A helical minibinder on the amino-terminal strands of a Leviviricetes coat protein

The surface that the binder covers lies near the amino terminus of the Leviviricetes coat protein and consists mainly of two stretches of strand and the glycine-containing loop between them. The binder, a helical protein of 66 residues, meets it with its first and third helices. All structures and binding effects described here come from computation, and none has been measured.

Target sequence: MATIYPLMIGGTSYDLVLISEGNFSSEYLARTSSNEVRMKIRHTKEKAVKGAVPLDRHNVELSVTTFPTTGNVNGSFDQAYVVIRSNPASDGASSVDISTALASVVSDNANEIVGWQSALGS

Starting binder sequence: SQEEKYRELREMFRAAGKAIDAGNGEEKLRALKRRMEEARREGDLELYKYARSLAKQAETKMRRLQ

Structure prediction before any mutation:
Amino acid sequence: MATIYPLMIGGTSYDLVLISEGNFSSEYLARTSSNEVRMKIRHTKEKAVKGAVPLDRHNVELSVTTFPTTGNVNGSFDQAYVVIRSNPASDGASSVDISTALASVVSDNANEIVGWQSALGS
Amino acid sequence: SQEEKYRELREMFRAAGKAIDAGNGEEKLRALKRRMEEARREGDLELYKYARSLAKQAETKMRRLQ
């Protein structure tokens, strides 16, 4: 398993270093003089809803904290994440397929989504 | 060693990113993809997935700069 995961954000490459691992979770960090990039991966079991099977929950999140400067005294924080909920009794193929499709929609339409467009065909 | 293989891929990825910034990344991207396919042929699935992620990121960068 790799302990360094390079990730490009906005054309800039960050070397995300694995800083914590355990209990079905991991955390990666890259820190520069101006910002830090964090990726967290976590796997849990959801609490059962009456009459339903408890789902497996998989969370992958990416966040960027921009440190304060003279020209930006508050800094900033941006985050994107995905939660994949899957039936533990299945082979997982459907969950993989919908996750892949969702990633494609987000990748192809990120500007529109951040720009508050509610219909992707316009 | 396995660690050396991961380091090699990171170095190739950095070289591809630098070449893309200079407007001539196509050869470096091809080299990265060839190393990715080599990992697949060797049956090293984890290394293959690592290389695939890097190749996809480099390809996306090149597309956005064109």

Each trial makes one replacement in the binder and is compared with the running best, which at first is the starting design.

Trial 1 is L54M, in helix 3, where leucine rests against P6 of the target. The replacement is predicted to be damaging. No reliable binding arrangement emerges, so contacts cannot explain the result. Methionine is also hydrophobic, but its more flexible chain may settle poorly in these surroundings.

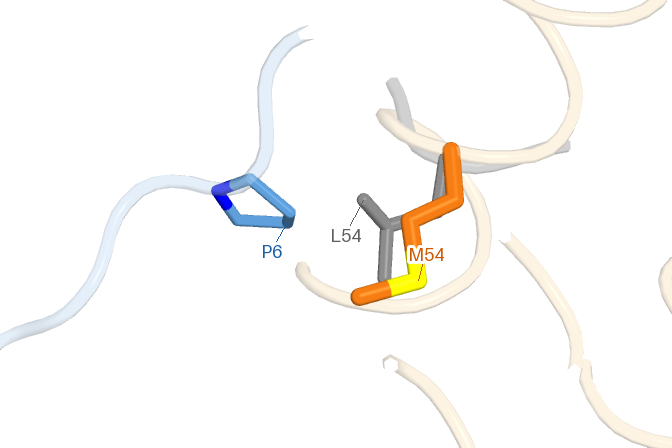
L54M beside target P6, with the old side chain in gray, the new one in orange and the target in blue. Only one of the repeated predictions is pictured each time, with dashes for its possible hydrogen bonds; the discussion ignores those that don't recur across predictions.

In trial 2, Y6F removes the hydroxyl from a helix 1 tyrosine that touches target A2. The predicted effect is neutral, and the running best stays. Phenylalanine keeps the contact, while binder R14 gains a salt bridge to target D15. The hydroxyl appears to contribute little.

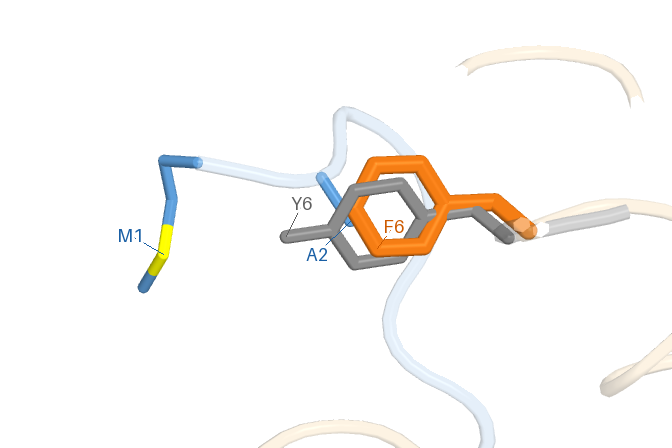
Y6F with target M1 and A2.

Trial 3, S53V, concerns a helix 3 serine that lies against target Y5 and hydrogen bonds to it. The predicted effect is negative. The complex is too uncertain to read, but valine cannot form a side-chain hydrogen bond, and its branch close to the backbone suits a helix poorly.

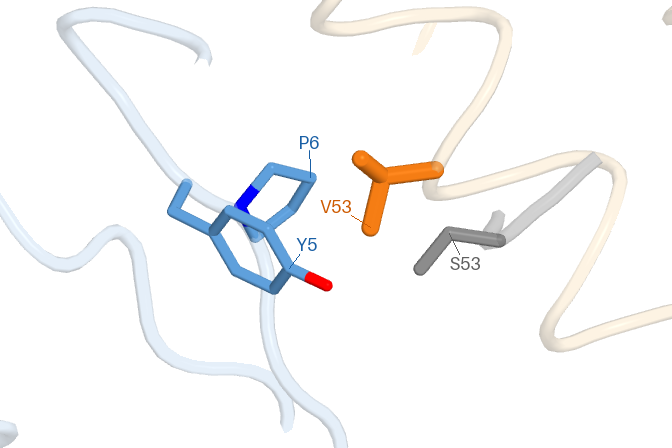
S53V with target Y5 and P6.

Binder Q57, in helix 3, hydrogen bonds to the backbone of target P6 and M8 and leans on L7. Trial 4 introduces Q57V, which is predicted to be strongly deleterious, leaving the binder without a dependable placement. A glutamine amide can both donate and accept hydrogen bonds along an exposed strand edge. Valine can do neither, which probably accounts for the loss.

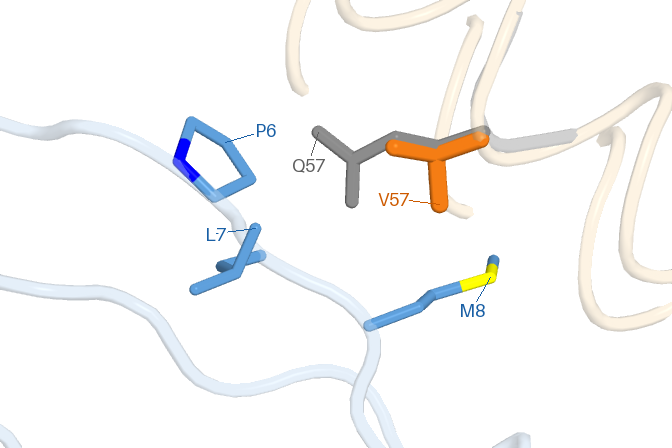
Q57V laid onto the earlier design's pose, with target P6, L7 and M8.

Trial 5 makes F13W in helix 1, where the phenyl ring sits against target P6 and M8. This is predicted to be severely damaging. No convincing complex forms in the model, and one plausible reason is that the larger indole does not fit the space between helix and strand.

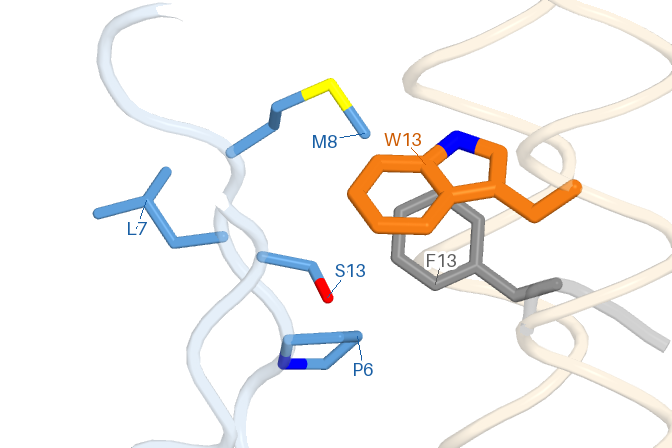
F13W with target P6, L7, M8 and S13.

Trial 6 is K61P. This helix 3 lysine lies along target M8 and hydrogen bonds to the backbone of G11. The predicted effect is strongly negative, and the binder's position becomes uncertain. Proline lacks the backbone hydrogen needed to continue a helix, so it may distort this segment as well as removing a long side chain from M8.

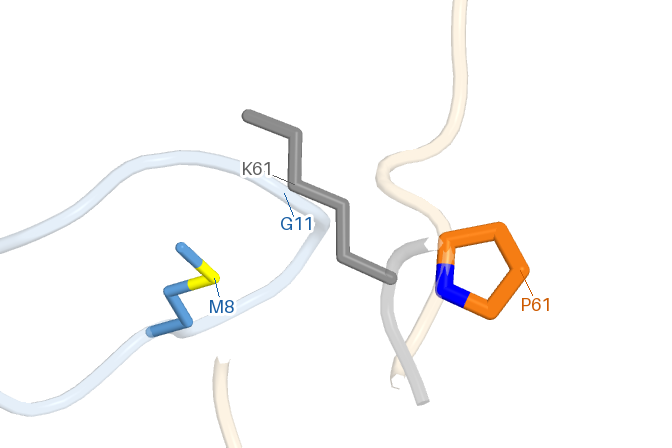
K61P laid onto the earlier design's pose, with target M8 and G11.

In trial 7, L54E replaces the leucine that covers target P6. The replacement is predicted to be highly deleterious. There is no trustworthy arrangement to inspect, but a carboxylate pressed against a proline ring would probably shed water without finding a polar partner in return.

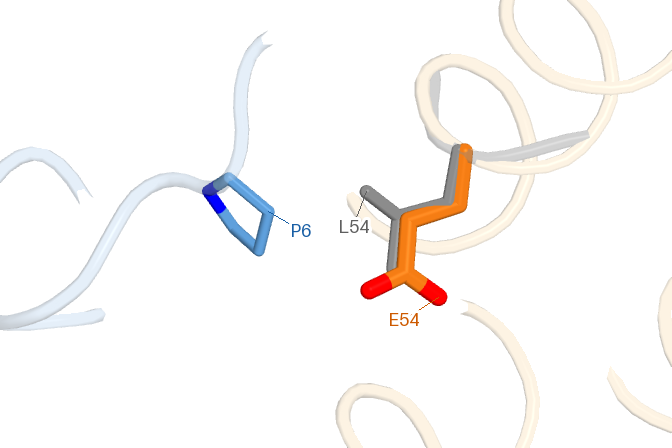
L54E laid onto the earlier design's pose, with target P6.

Trial 8, R10S, shortens a helix 1 arginine that lies across target I4 and P6. Its predicted effect is strongly negative, with no well-defined complex remaining. The long hydrocarbon stem of arginine can cover nonpolar surface while its charged tip stays exposed. Serine is probably too short to take over that role.

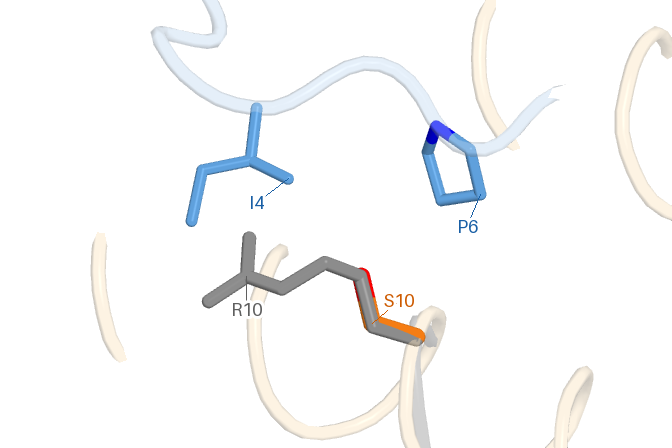
R10S laid onto the earlier design's pose, with target I4 and P6.

With K61L, trial 9 returns to the lysine that touches target M8 and bonds to the G11 backbone. The replacement is predicted to be tolerated, without displacing the running best. Leucine keeps the M8 contact but gives up the hydrogen bond. Elsewhere, binder F13 gains contact with target L7 and S13, binder R14 meets S13, and binder S53 loses its bond to target Y5. Gains and losses may cancel, and the lysine's charge seems dispensable.

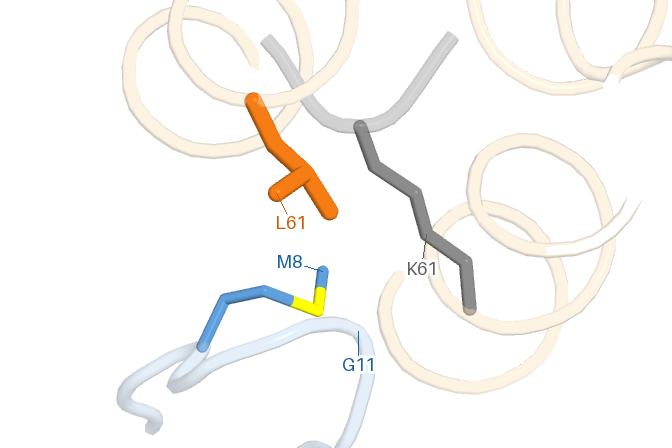
K61L with target M8 and G11.

Trial 10 is K61Y, at the same lysine between target M8 and G11. It is predicted to be advantageous and becomes the running best. Tyrosine lies against M8, G10 and G11 and retains a hydrogen bond to the G11 backbone. Glycines leave their backbone open to a flat ring, so tyrosine plausibly combines the nonpolar contact of leucine with the polar reach of lysine.

The wider interface also shifts. Binder F13 gains target L7 and S13, and binder R14 hydrogen bonds to S13. Binder Y6 and Y50 lose contact with target A2, and binder S53 loses its bond to target Y5.

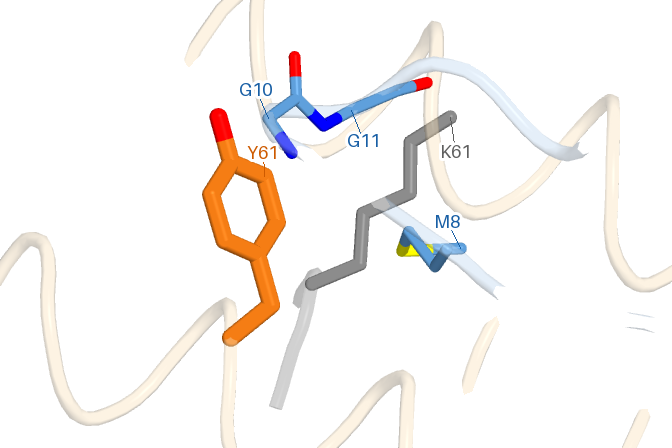
K61Y with target M8, G10 and G11.

In the design carrying K61Y, binder F13 touches target P6, L7, M8 and S13. Trial 11 adds a hydroxyl to this ring through F13Y. The predicted effect is strongly negative, and the model no longer places the binder with confidence. The ring may be so closely enclosed that even a hydroxyl finds no room or no partner.

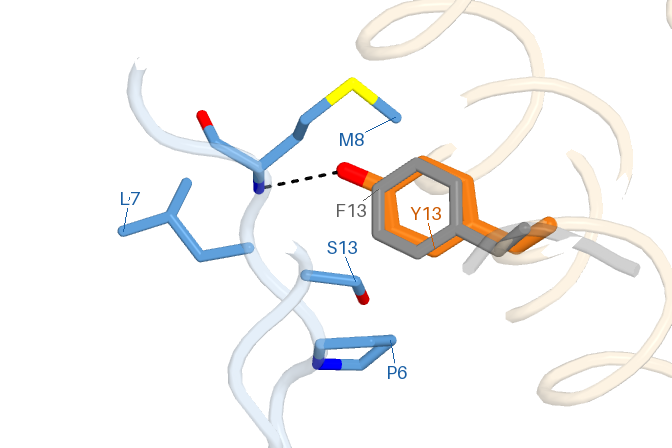
F13Y with target P6, L7, M8 and S13.

Trial 12 tests F13W again, now alongside Y61 and with the phenylalanine touching those same four target residues. It is predicted to be severely damaging here too, and gives no reliable arrangement. Both larger aromatics thus fare badly, which suggests a tight limit on size at this position.

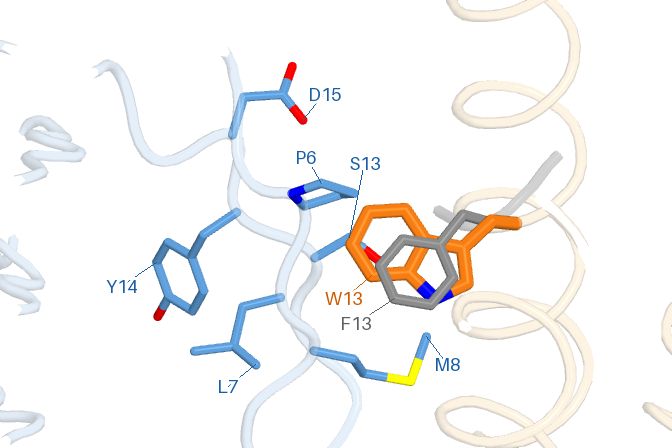
F13W with target P6, L7, M8, S13, Y14 and D15.

Trial 13 makes S53N, at a serine that by now only grazes target Y5. The replacement is predicted to be beneficial, and the running best becomes K61Y+S53N. Asparagine restores a hydrogen bond to Y5, probably because its amide reaches farther than the serine hydroxyl. Taken with the valine result, this points to a preference for a polar partner beside Y5.

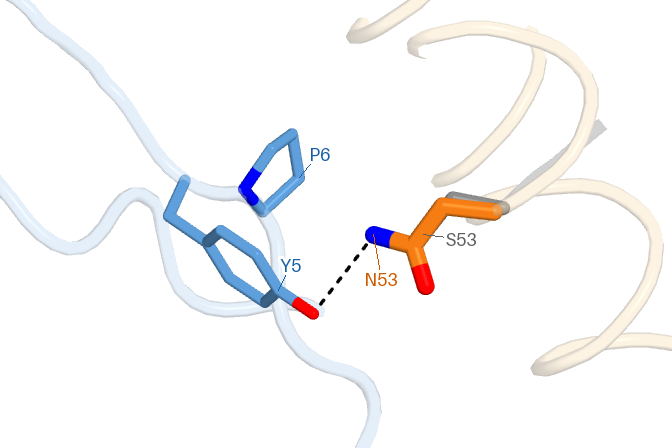
S53N with target Y5 and P6.

Trial 14 is R14Y, in helix 1. The arginine lies against target S13, hydrogen bonds to both its side chain and its backbone, and forms a salt bridge with target D15. The predicted effect is strongly negative. Tyrosine touches D15 and hydrogen bonds to it, but the charge pair and the S13 contacts vanish.

Binder R10 also loses its own salt bridge to D15, binder F13 leaves target L7, and binder E3 leaves target M1. Renewed contact of binder Y6 and Y50 with target A2 does not make up for this. The likely lesson is that a neutral hydroxyl is a poor substitute for positive charge beside this aspartate.

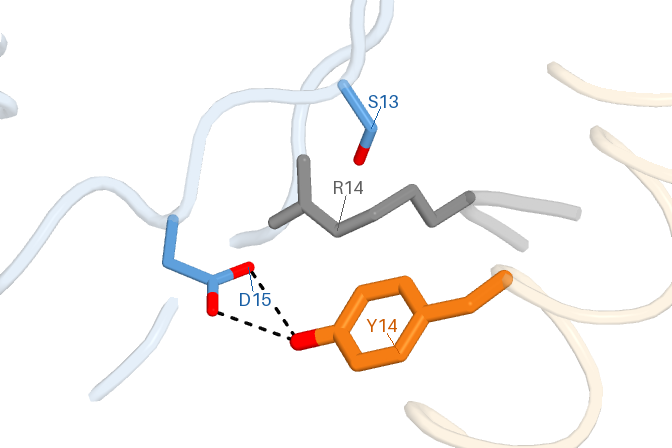
R14Y with target S13 and D15.

In trial 15, Q57F puts a ring in place of the glutamine that bonds to the backbone of target P6 and M8 and touches L7. It is predicted to be highly deleterious, and no credible placement is found. Small and large hydrophobic residues have now both fared badly here, so the missing amide is a likelier cause than size alone.

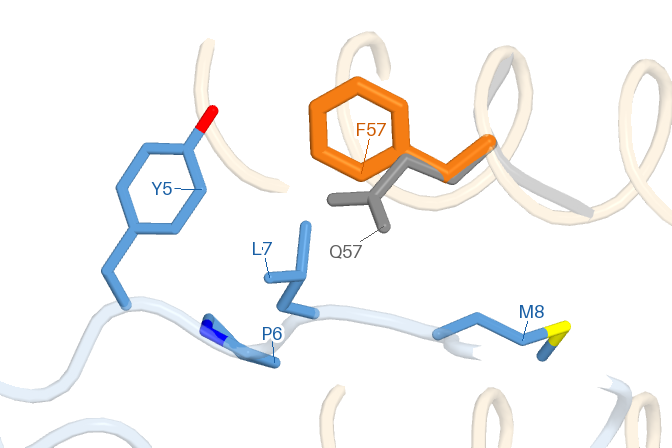
Q57F laid onto the earlier design's pose, with target Y5, P6, L7 and M8.

Trial 16, R30E, reverses the charge of a helix 2 residue that has no lasting contact with the target. The predicted effect is neutral, and the replacement is not carried forward. Glutamate makes no lasting contact either, as expected for a position away from the interface.

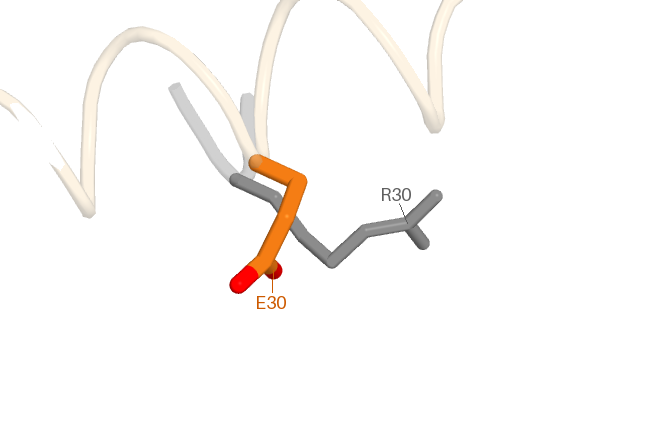
R30E, with no target residue close enough to be drawn.

Trial 17 revisits L54M, with the leucine still resting on target P6 but N53 and Y61 now present. This time it is predicted to be advantageous, and it joins the running best. Methionine keeps the P6 contact, while binder R10 loses touch with P6 and binder R14 loses its bond to the backbone of target S13. These contacts do not explain the gain. Since the same replacement was predicted to be damaging in trial 1, its effect appears to depend on context, perhaps because the earlier replacements reseat the helix.

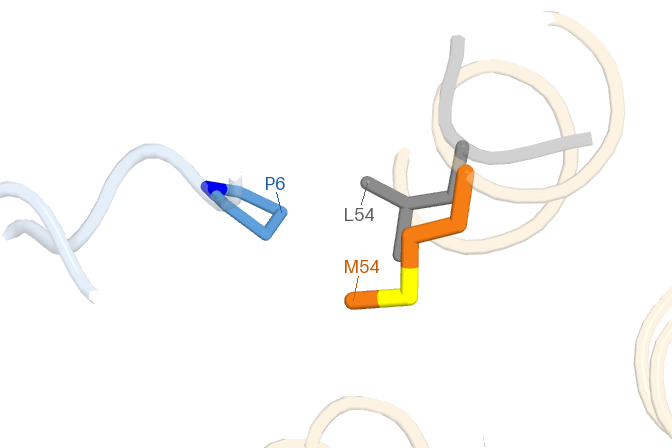
L54M with target P6.

The overall best design carries S53N+L54M+K61Y. It is predicted to be far better than the starting design, and its interface is modelled with confidence.

Final binder sequence: SQEEKYRELREMFRAAGKAIDAGNGEEKLRALKRRMEEARREGDLELYKYARNMAKQAETYMRRLQ

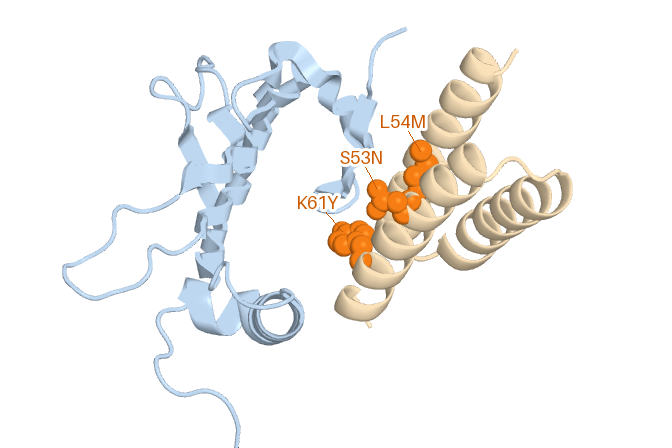
The whole final complex, with the target in pale blue, the binder in pale orange and the side chains that differ from the start as orange spheres.

On this target, the predictions favor a binder that covers the nonpolar stretch from P6 to M8 while satisfying the backbone beside it. Binder position 13 suits phenylalanine, and position 54 needs a hydrophobic side chain, with the choice between leucine and methionine depending on the rest of the design. Q57 supplies the amide for the strand edge. Binder Y50 adds a bond to the backbone of target I4 and contact with P6, and binder A58 touches target M8, although neither position was varied.

Around this center, the predictions favor tyrosine at binder position 61 for the glycine loop, asparagine at 53 for target Y5, and arginines at 10 and 14, which pair with target D15 while reaching I4 and S13, respectively. They disfavor larger rings at 13, hydrophobic replacements at 57, valine at 53, negative charge at 54, proline at 61 and the loss of either arginine.